# Substitutions in a nanobody directed at a Planctomycetales acyltransferase

The target was acyl-[acyl-carrier-protein]--UDP-N-acetylglucosamine O-acyltransferase from Planctomycetales, possibly a single domain of it. The site comprised a short strand and nearby loops.

Target sequence: MATYIADSAVVDPRAEIAEDVHIGPFCVIGPHVTIGRGTRLENSVTVMGHVTIGEENHLFPHTVIGGHPGS

Starting nanobody (VHH, 125 residues): DVQLVESGGGSVQAGGSLRLSCAASGKTSDIHQMGWFRQAPGKEREGVAAGLRDDGITYYADSVKGRFTVSLDNAENTVYLQMNSLKPEDTALYYCAAFVLRPLSGGEFVFSGYWGQGTQVTVSS

Predicted complex (target, then binder):
Amino acid sequence: MATYIADSAVVDPRAEIAEDVHIGPFCVIGPHVTIGRGTRLENSVTVMGHVTIGEENHLFPHTVIGGHPGS
Amino acid sequence: DVQLVESGGGSVQAGGSLRLSCAASGKTSDIHQMGWFRQAPGKEREGVAAGLRDDGITYYADSVKGRFTVSLDNAENTVYLQMNSLKPEDTALYYCAAFVLRPLSGGEFVFSGYWGQGTQVTVSS
């Protein structure tokens, strides 16, 4: 069971990334993020702020979570 | 928690159309995005189409672009999938999913996924 992180992804070393996680190209993961086992992030997903992503999730490309109250 | 009710599946000839619906109920105020996945026998589950609630941004798998349209009705917490020009390779069990971003005390958030039971789509040649 191995986690894959694409070379072009930017994952803060303080982020907690479990086993069997897939982080696709150009993702950005902030320092206070936890990602549960088996979760898959498609390309260009951004997760910032204090966020826990549970197990076995599947985040679609271009999903943005955290960082601002509106847009 | 969130409960999902899917409808609209069925059998159709190639070239035909179907419209899937999925209504969310329960603690729906924090739904961040809703979408559709599919799984054919012996294959991995794949994302088909999704919509972000606040921004109106949509995503489509390359295999369905131009043929499928996802839309969200935020007032009814319902996601639709209009499936046109159907092909036999679209045959699969289609799952609705809702992804919730819930605030916790202290400025923390939890992202959780909820899944429907699936509705079968069968496309015959």

Numbering is sequential along each chain rather than by an antibody scheme, and residues belong to the binder unless labelled as the target's. All structures were predicted, and the binding outcomes were computed from them rather than measured.

In the starting model, the binder's CDR3 loop paired backbone to backbone with target His50, Thr52 and Gly54, while Phe37, Ala50 and Tyr59 gathered around target Phe60.

## Design 1

Leu101 to Ile and Phe111 to Lys, both in CDR3, were predicted to disfavor binding relative to the start. No reliable pose emerged. Both original residues had rested against target Ile65, and Phe111 also against target Ile53, Asn57 and Leu59. A charge probably suited this largely hydrophobic patch poorly, although neither substitution was tested alone.

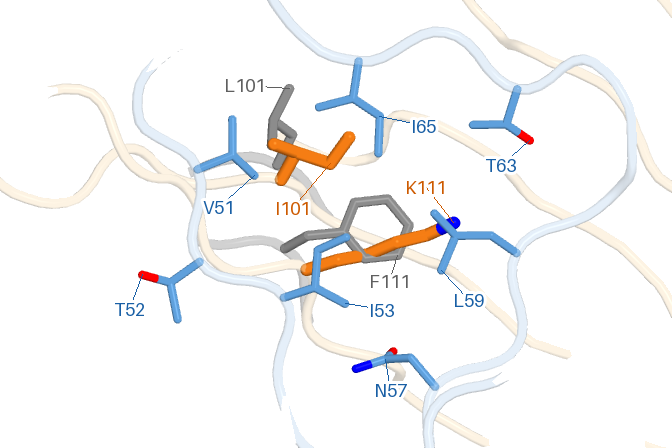
Phe111 to Lys and Leu101 to Ile are overlaid on the earlier pose, with old side chains gray, new ones orange and target residues, including Ile53, Leu59 and Ile65, blue. These views use one predicted model apiece and draw its polar contacts as dashes; the text goes by what most predictions agree on, which may be fewer bonds.

## Design 2

With Ala50 to Lys, Tyr59 to Leu and Phe99 to Leu in place, the binder was expected to bind worse. It could not be placed with confidence. Ala50 and Tyr59 in CDR2 had contacted target Phe60, which Phe99 had only grazed. Removing two rings and adding a long, charged side chain may have disrupted the packing there.

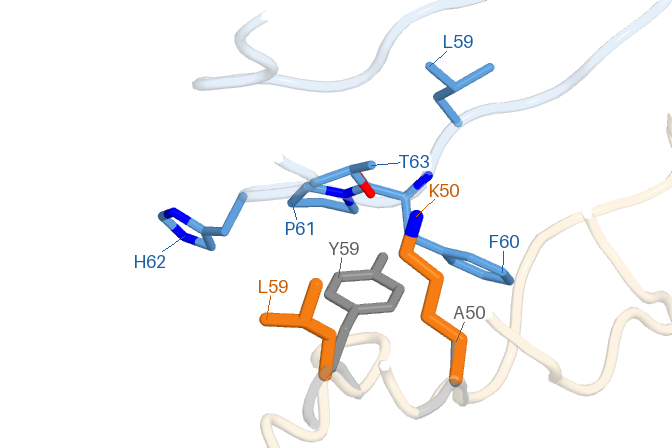
Tyr59 to Leu and Ala50 to Lys are overlaid on the earlier pose beside target Phe60 and Pro61.

## Design 3

For Gln33 to Ala and Ser105 to Pro, the prediction was worse binding. The pose became uncertain, which the earlier contacts did not explain: Gln33 in CDR1 had only brushed target Phe60 and Thr63, and Ser105 had made no consistent contact.

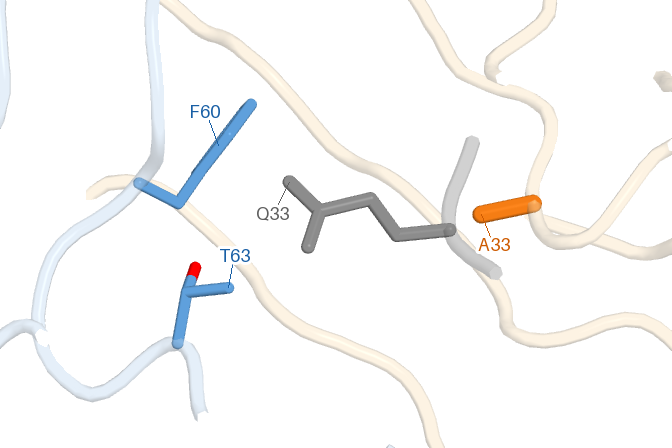
Gln33 to Ala is shown with target Phe60 and Thr63.

## Design 4

Gly35 to Ser and Leu101 to Phe produced weaker predicted binding. No dependable complex was obtained. Gly35 in CDR1 had lain at the edge of target Phe60, and Leu101 against target Ile65. Both replacements added bulk, so crowding at either position was possible.

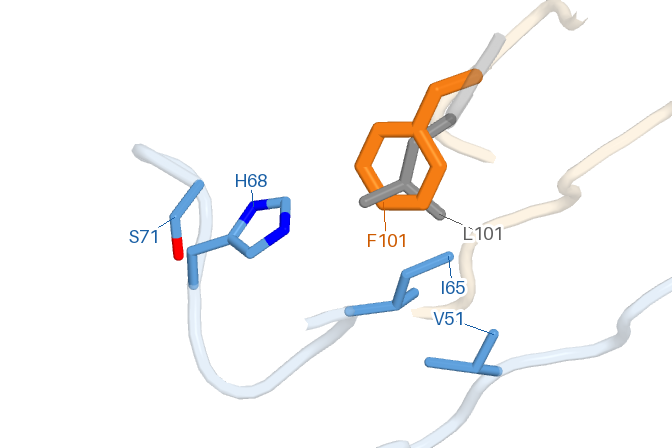
Leu101 to Phe is shown near target Val51, Ile65 and His68.

## Design 5

Carrying Ala50 to Val, Phe109 to Ile and Ser112 to Thr, the binder formed a weaker modelled interaction than the running best. Its placement was unresolved. Previously, Ala50 had met target Phe60, Phe109 had paired with the backbone of target His50 and Thr52, and Ser112 had skimmed target Asn57. All three replacements branch near the backbone and may have been awkward to accommodate.

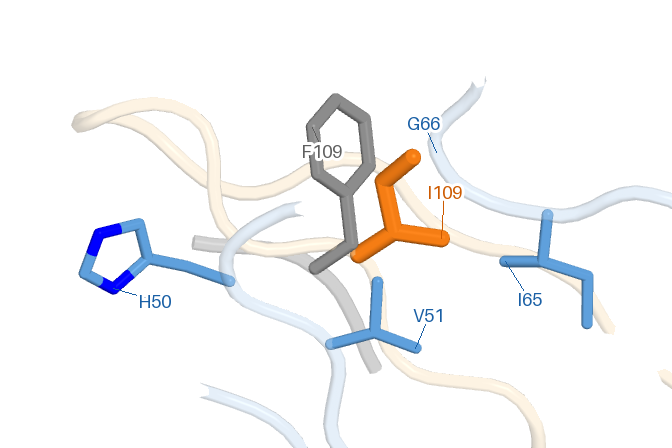
Phe109 to Ile is shown beside target His50, Val51 and Ile65.

## Design 6

After Ala50 to Glu, Gly107 to Ser and Phe111 to Met, predicted binding held roughly steady. Glu50 still lay against target Phe60, and position 107 remained peripheral. Met111 preserved the strand pairing and the packing with target Ile53, Leu59 and Ile65, suggesting that this patch did not require a ring. New contacts from Phe99 to target Asn57 and from Trp115 to target Glu56 brought no net advantage, and the substitutions were not retained.

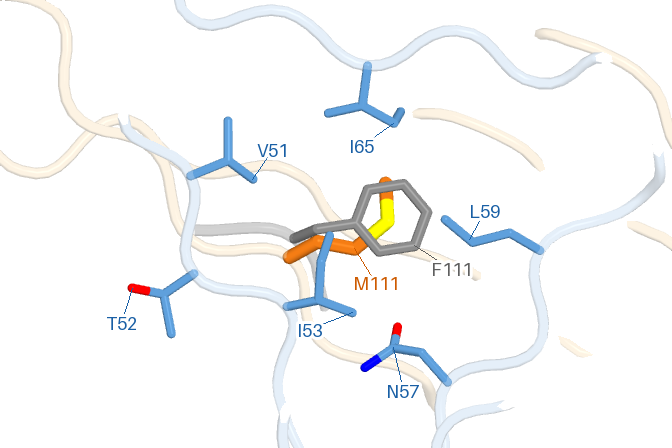
Phe111 to Met is shown among target Ile53, Leu59 and Ile65.

## Design 7

Gln33 to Glu and Gly35 to Tyr, both in CDR1, disfavored binding in the prediction. No convincing pose was found. Both original residues had lightly touched target Phe60, and a tyrosine may not have fitted where glycine had been, though the added charge could also have contributed. The starting design remained the running best.

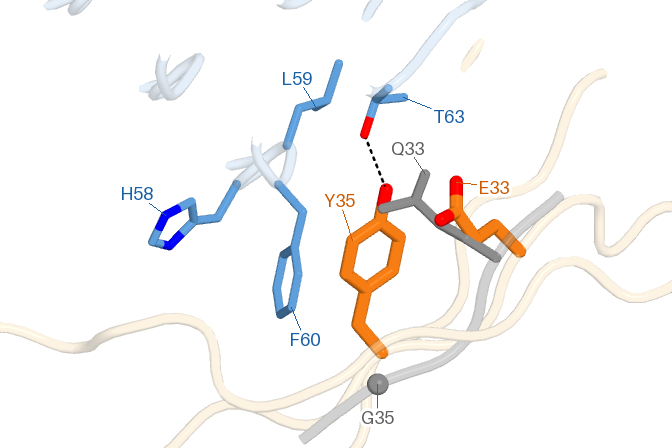
Gly35 to Tyr and Gln33 to Glu are shown near target Phe60 and Thr63.

## Design 8

With Tyr59 to Trp and Gly113 to Ser, the binder was predicted to bind better. Trp59 kept the contacts with target Phe60 and Pro61 while presenting a broader ring. Ser113 retained the backbone hydrogen bond to target Asn57 and added a side-chain bond to it, and Gln33 settled against target Phe60. Either substitution could have supplied the gain, and both were carried forward.

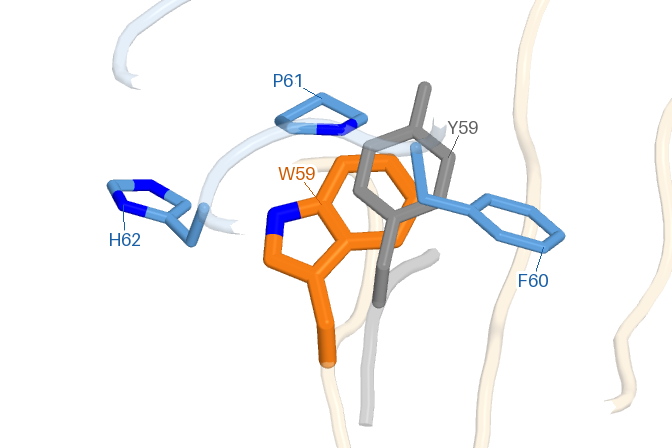
Tyr59 to Trp is shown with target Phe60, Pro61 and His62.

## Design 9

The prediction for Phe99 to Glu and Phe111 to Leu was much better binding. Whereas Phe99 had simply leaned on target Phe60, Glu99 also contacted target Leu59 and hydrogen-bonded to target Thr63 and the backbone of target Phe60. Its carboxylate plausibly satisfied polar groups that a phenyl ring could not.

Leu111 kept the hydrophobic patch but gave up contacts with target Gly54 and Asn57. Elsewhere, Gln33 bonded to target Thr63, His32 reached target Ile65 and Ala97 met target Phe60, while Trp59 left that ring and Ser113 lost its side-chain bond to target Asn57. Both substitutions entered the running best, their separate contributions unknown.

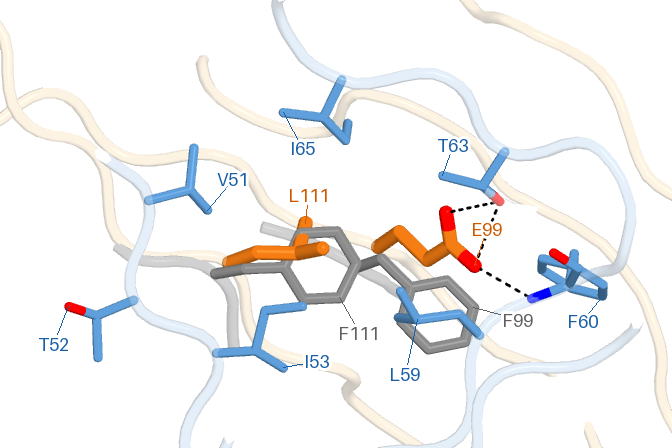
Phe111 to Leu and Phe99 to Glu are shown with target Ile53, Leu59, Phe60 and Thr63.

## Design 10

Phe109 to Tyr and Ser113 to Tyr left computed binding essentially unaltered. Tyr109 maintained the strand pairing. Tyr113 stretched along target Asn57 through Phe60 and hydrogen-bonded to the backbone of the latter, but Glu99 lost its own bond there and its packing with target Leu59 and Phe60. One set of contacts seemed to have replaced another, and the running best was unchanged.

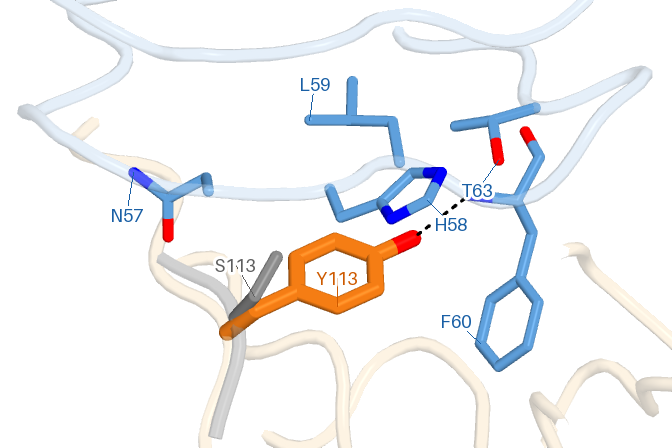
Ser113 to Tyr is shown alongside target Asn57, His58, Leu59 and Phe60.

## Design 11

Bearing Ala97 to Phe and Leu101 to Tyr, the binder had a far weaker predicted interaction than the running best. No pose could be assigned reliably. Ala97 had already been in contact with target Phe60, and Leu101 with target Ile65, so one or both rings may have lacked room.

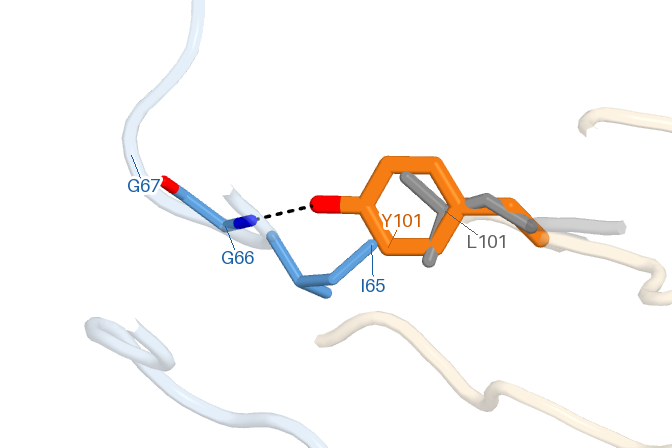
Leu101 to Tyr is shown near target Ile65, Gly66 and Gly67.

## Design 12

Following Gln33 to Ser and Glu99 to Ser, predicted binding deteriorated sharply. Both original residues had contacted target Phe60 and hydrogen-bonded to target Thr63. Ser33 scarcely reached the ring, and Ser99 made no lasting contact. Serine was apparently too short to span these gaps, and a restored bond from Ser113 to target Asn57 did not compensate.

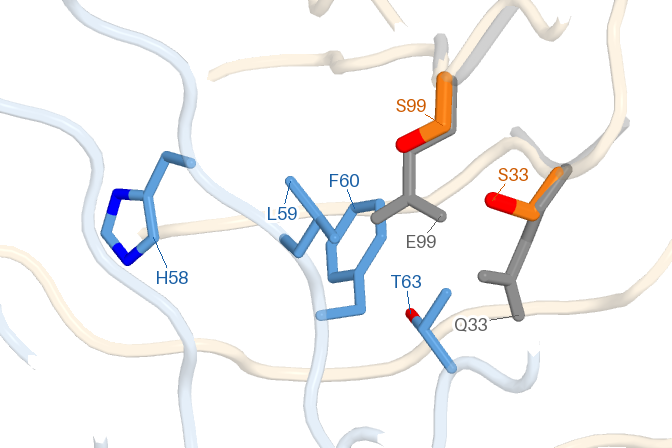
Glu99 to Ser and Gln33 to Ser are shown with target Phe60 and Thr63.

## Design 13

Ser105 to Pro, Phe109 to Tyr and Val110 to Thr, all in CDR3, had a roughly neutral influence on modelled binding. Position 105 still lacked a stable contact, and position 110 only grazed target Thr52. Tyr109 kept the backbone pairing and additionally touched target Ser71. These side chains appeared to be peripheral, and the substitutions were not kept. The tolerance of Pro105 hinted that Ala33 had been the liability in design 3, albeit in a different background.

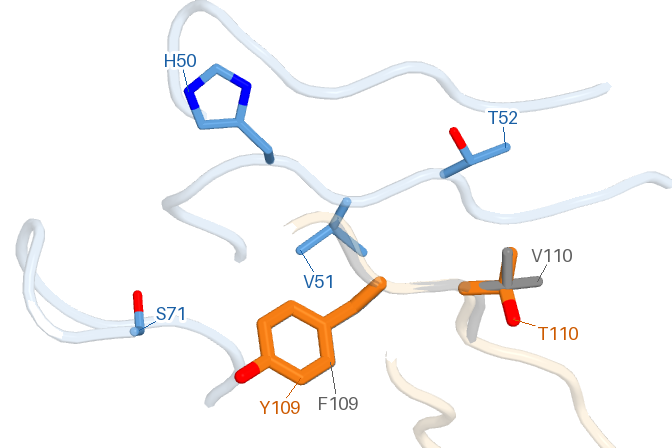
Phe109 to Tyr and Val110 to Thr are shown with target His50, Thr52 and Ser71.

## Design 14

With Gly35 to Lys and Glu108 to Gly in place, the binder was expected to bind far worse. Lys35 gained packing with target Phe60 and a hydrogen bond to the backbone of target His58, whereas Gly108 largely lost hold of target His50. Trp59, Ser113 and Trp115 gained contacts, but Gln33 lost target Phe60 and Thr63, and His32 lost target Ile65. The lysine may have displaced its CDR1 neighbors, although the loss at position 108 could also have mattered.

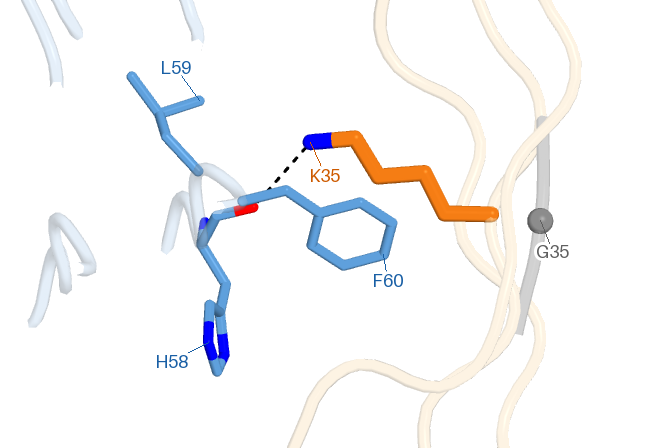
Gly35 to Lys is shown near target His58 and Phe60, with the old binder overlaid on the new pose.

## Design 15

For Phe109 to Tyr, Ser112 to Asn and Ser113 to Tyr, the prediction was much better binding. The tyrosines behaved as in design 10, while Asn112 hydrogen-bonded to target Asn57, which serine had hardly reached. Glu99 again lost its contact with target Leu59 and its bond to target Phe60, and His32 left target Ile65.

Only Asn112 distinguished this sequence from the neutral design 10, which tied the gain to asparagine in this background, probably through the longer reach of its amide. All three substitutions were carried forward.

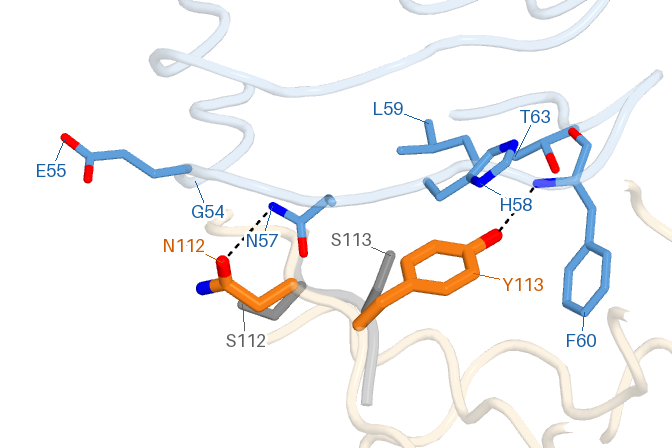
Ser113 to Tyr and Ser112 to Asn are shown with target Asn57, His58, Leu59 and Phe60.

## Design 16

Val110 to Ala and Asn112 to Ser yielded weaker computed binding. Position 110 stayed in marginal contact with target Thr52, but Ser112 lost the hydrogen bond to target Asn57. Renewed packing of His32 against target Ile65 did not offset the change. The result supported the inferred role of Asn112, and the running best stood.

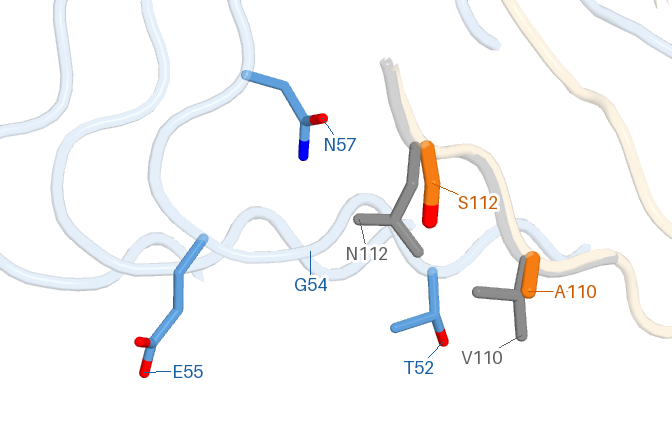
Asn112 to Ser and Val110 to Ala are shown beside target Thr52 and Asn57.

## Design 17

Carrying Trp59 to Tyr, Leu111 to Ile and Tyr113 to Ser, the binder formed a far weaker modelled interaction than the running best. Tyr59 lost target Phe60, and Ile111 lost target Leu59 while keeping the strand pairing. Ser113 bonded to the backbone of target His58 but no longer covered target His58 through Phe60. Thinner packing across this loop probably outweighed the contacts gained by His32, Thr58 and Glu99.

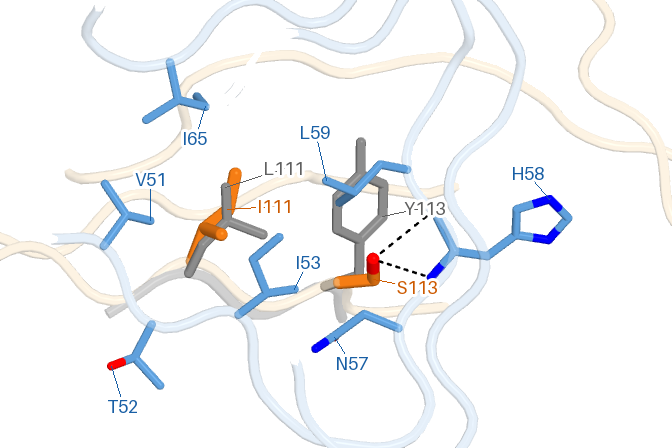
Leu111 to Ile and Tyr113 to Ser are shown with target Ile53, Asn57, Leu59 and Ile65.

## Design 18

After Tyr109 to Leu and Tyr113 to Leu, predicted binding fell steeply. Leu109 preserved the backbone pairing and added contact with target Val51. Leu113 still lay along target Asn57 through Leu59 but lost both packing and hydrogen bonding with target Phe60, which Glu99 took over. The missing ring and hydroxyl at position 113 offered a plausible explanation, though an effect of Leu109 could not be excluded.

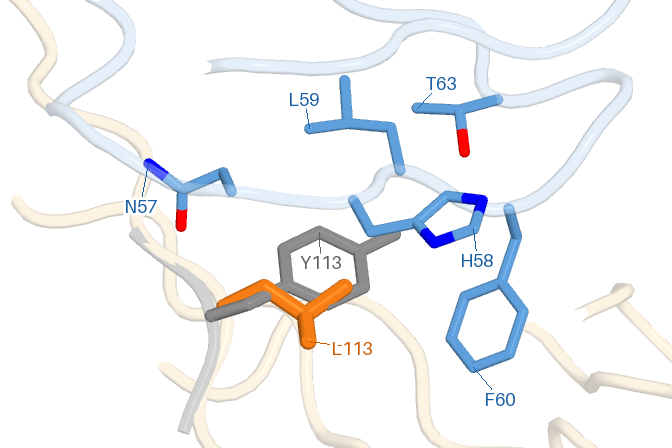
Tyr113 to Leu is shown beside target Asn57, His58, Leu59 and Phe60.

## Overall result and interface preferences

Design 15 was the best overall, with a confidently modelled interface and far better predicted binding than the start. It carried Tyr59 to Trp, Phe99 to Glu, Phe109 to Tyr, Phe111 to Leu, Ser112 to Asn and Gly113 to Tyr.

Final sequence: DVQLVESGGGSVQAGGSLRLSCAASGKTSDIHQMGWFRQAPGKEREGVAAGLRDDGITWYADSVKGRFTVSLDNAENTVYLQMNSLKPEDTALYYCAAEVLRPLSGGEYVLNYYWGQGTQVTVSS

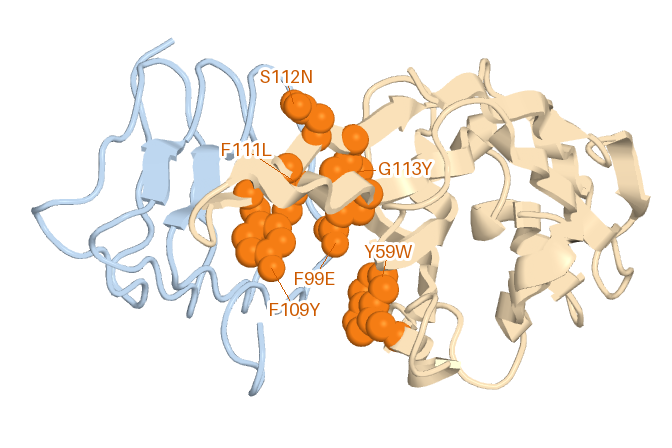
The final complex is shown with the target pale blue, the binder pale orange and side chains differing from the start as orange spheres.

The predictions favored a binder that paired with the target strand through the backbone of positions 109 and 111, with a hydrophobic side chain such as Leu111 reaching target Ile53, Leu59 and Ile65. Along the adjoining loop, they favored an amide at 112 for target Asn57, together with a tyrosine at 113 extending to target Phe60. That target ring was surrounded by aromatic Phe37 and Trp59 and small Ala50 and Ala97, and the long polar pair Gln33 and Glu99 was preferred to serines. In the framework, Glu44 formed a salt bridge with target Arg40, while Arg45 and Trp115 engaged target His58.

The predictions disfavored designs that placed lysine at 111, enlarged Gly35 or Ala97, replaced Leu101, or shortened Asn112 or Tyr113, although each of these changes came alongside others. Overall, they favored close nonpolar packing, small residues where space appeared tight, and polar side chains long enough to hydrogen-bond with the target loop.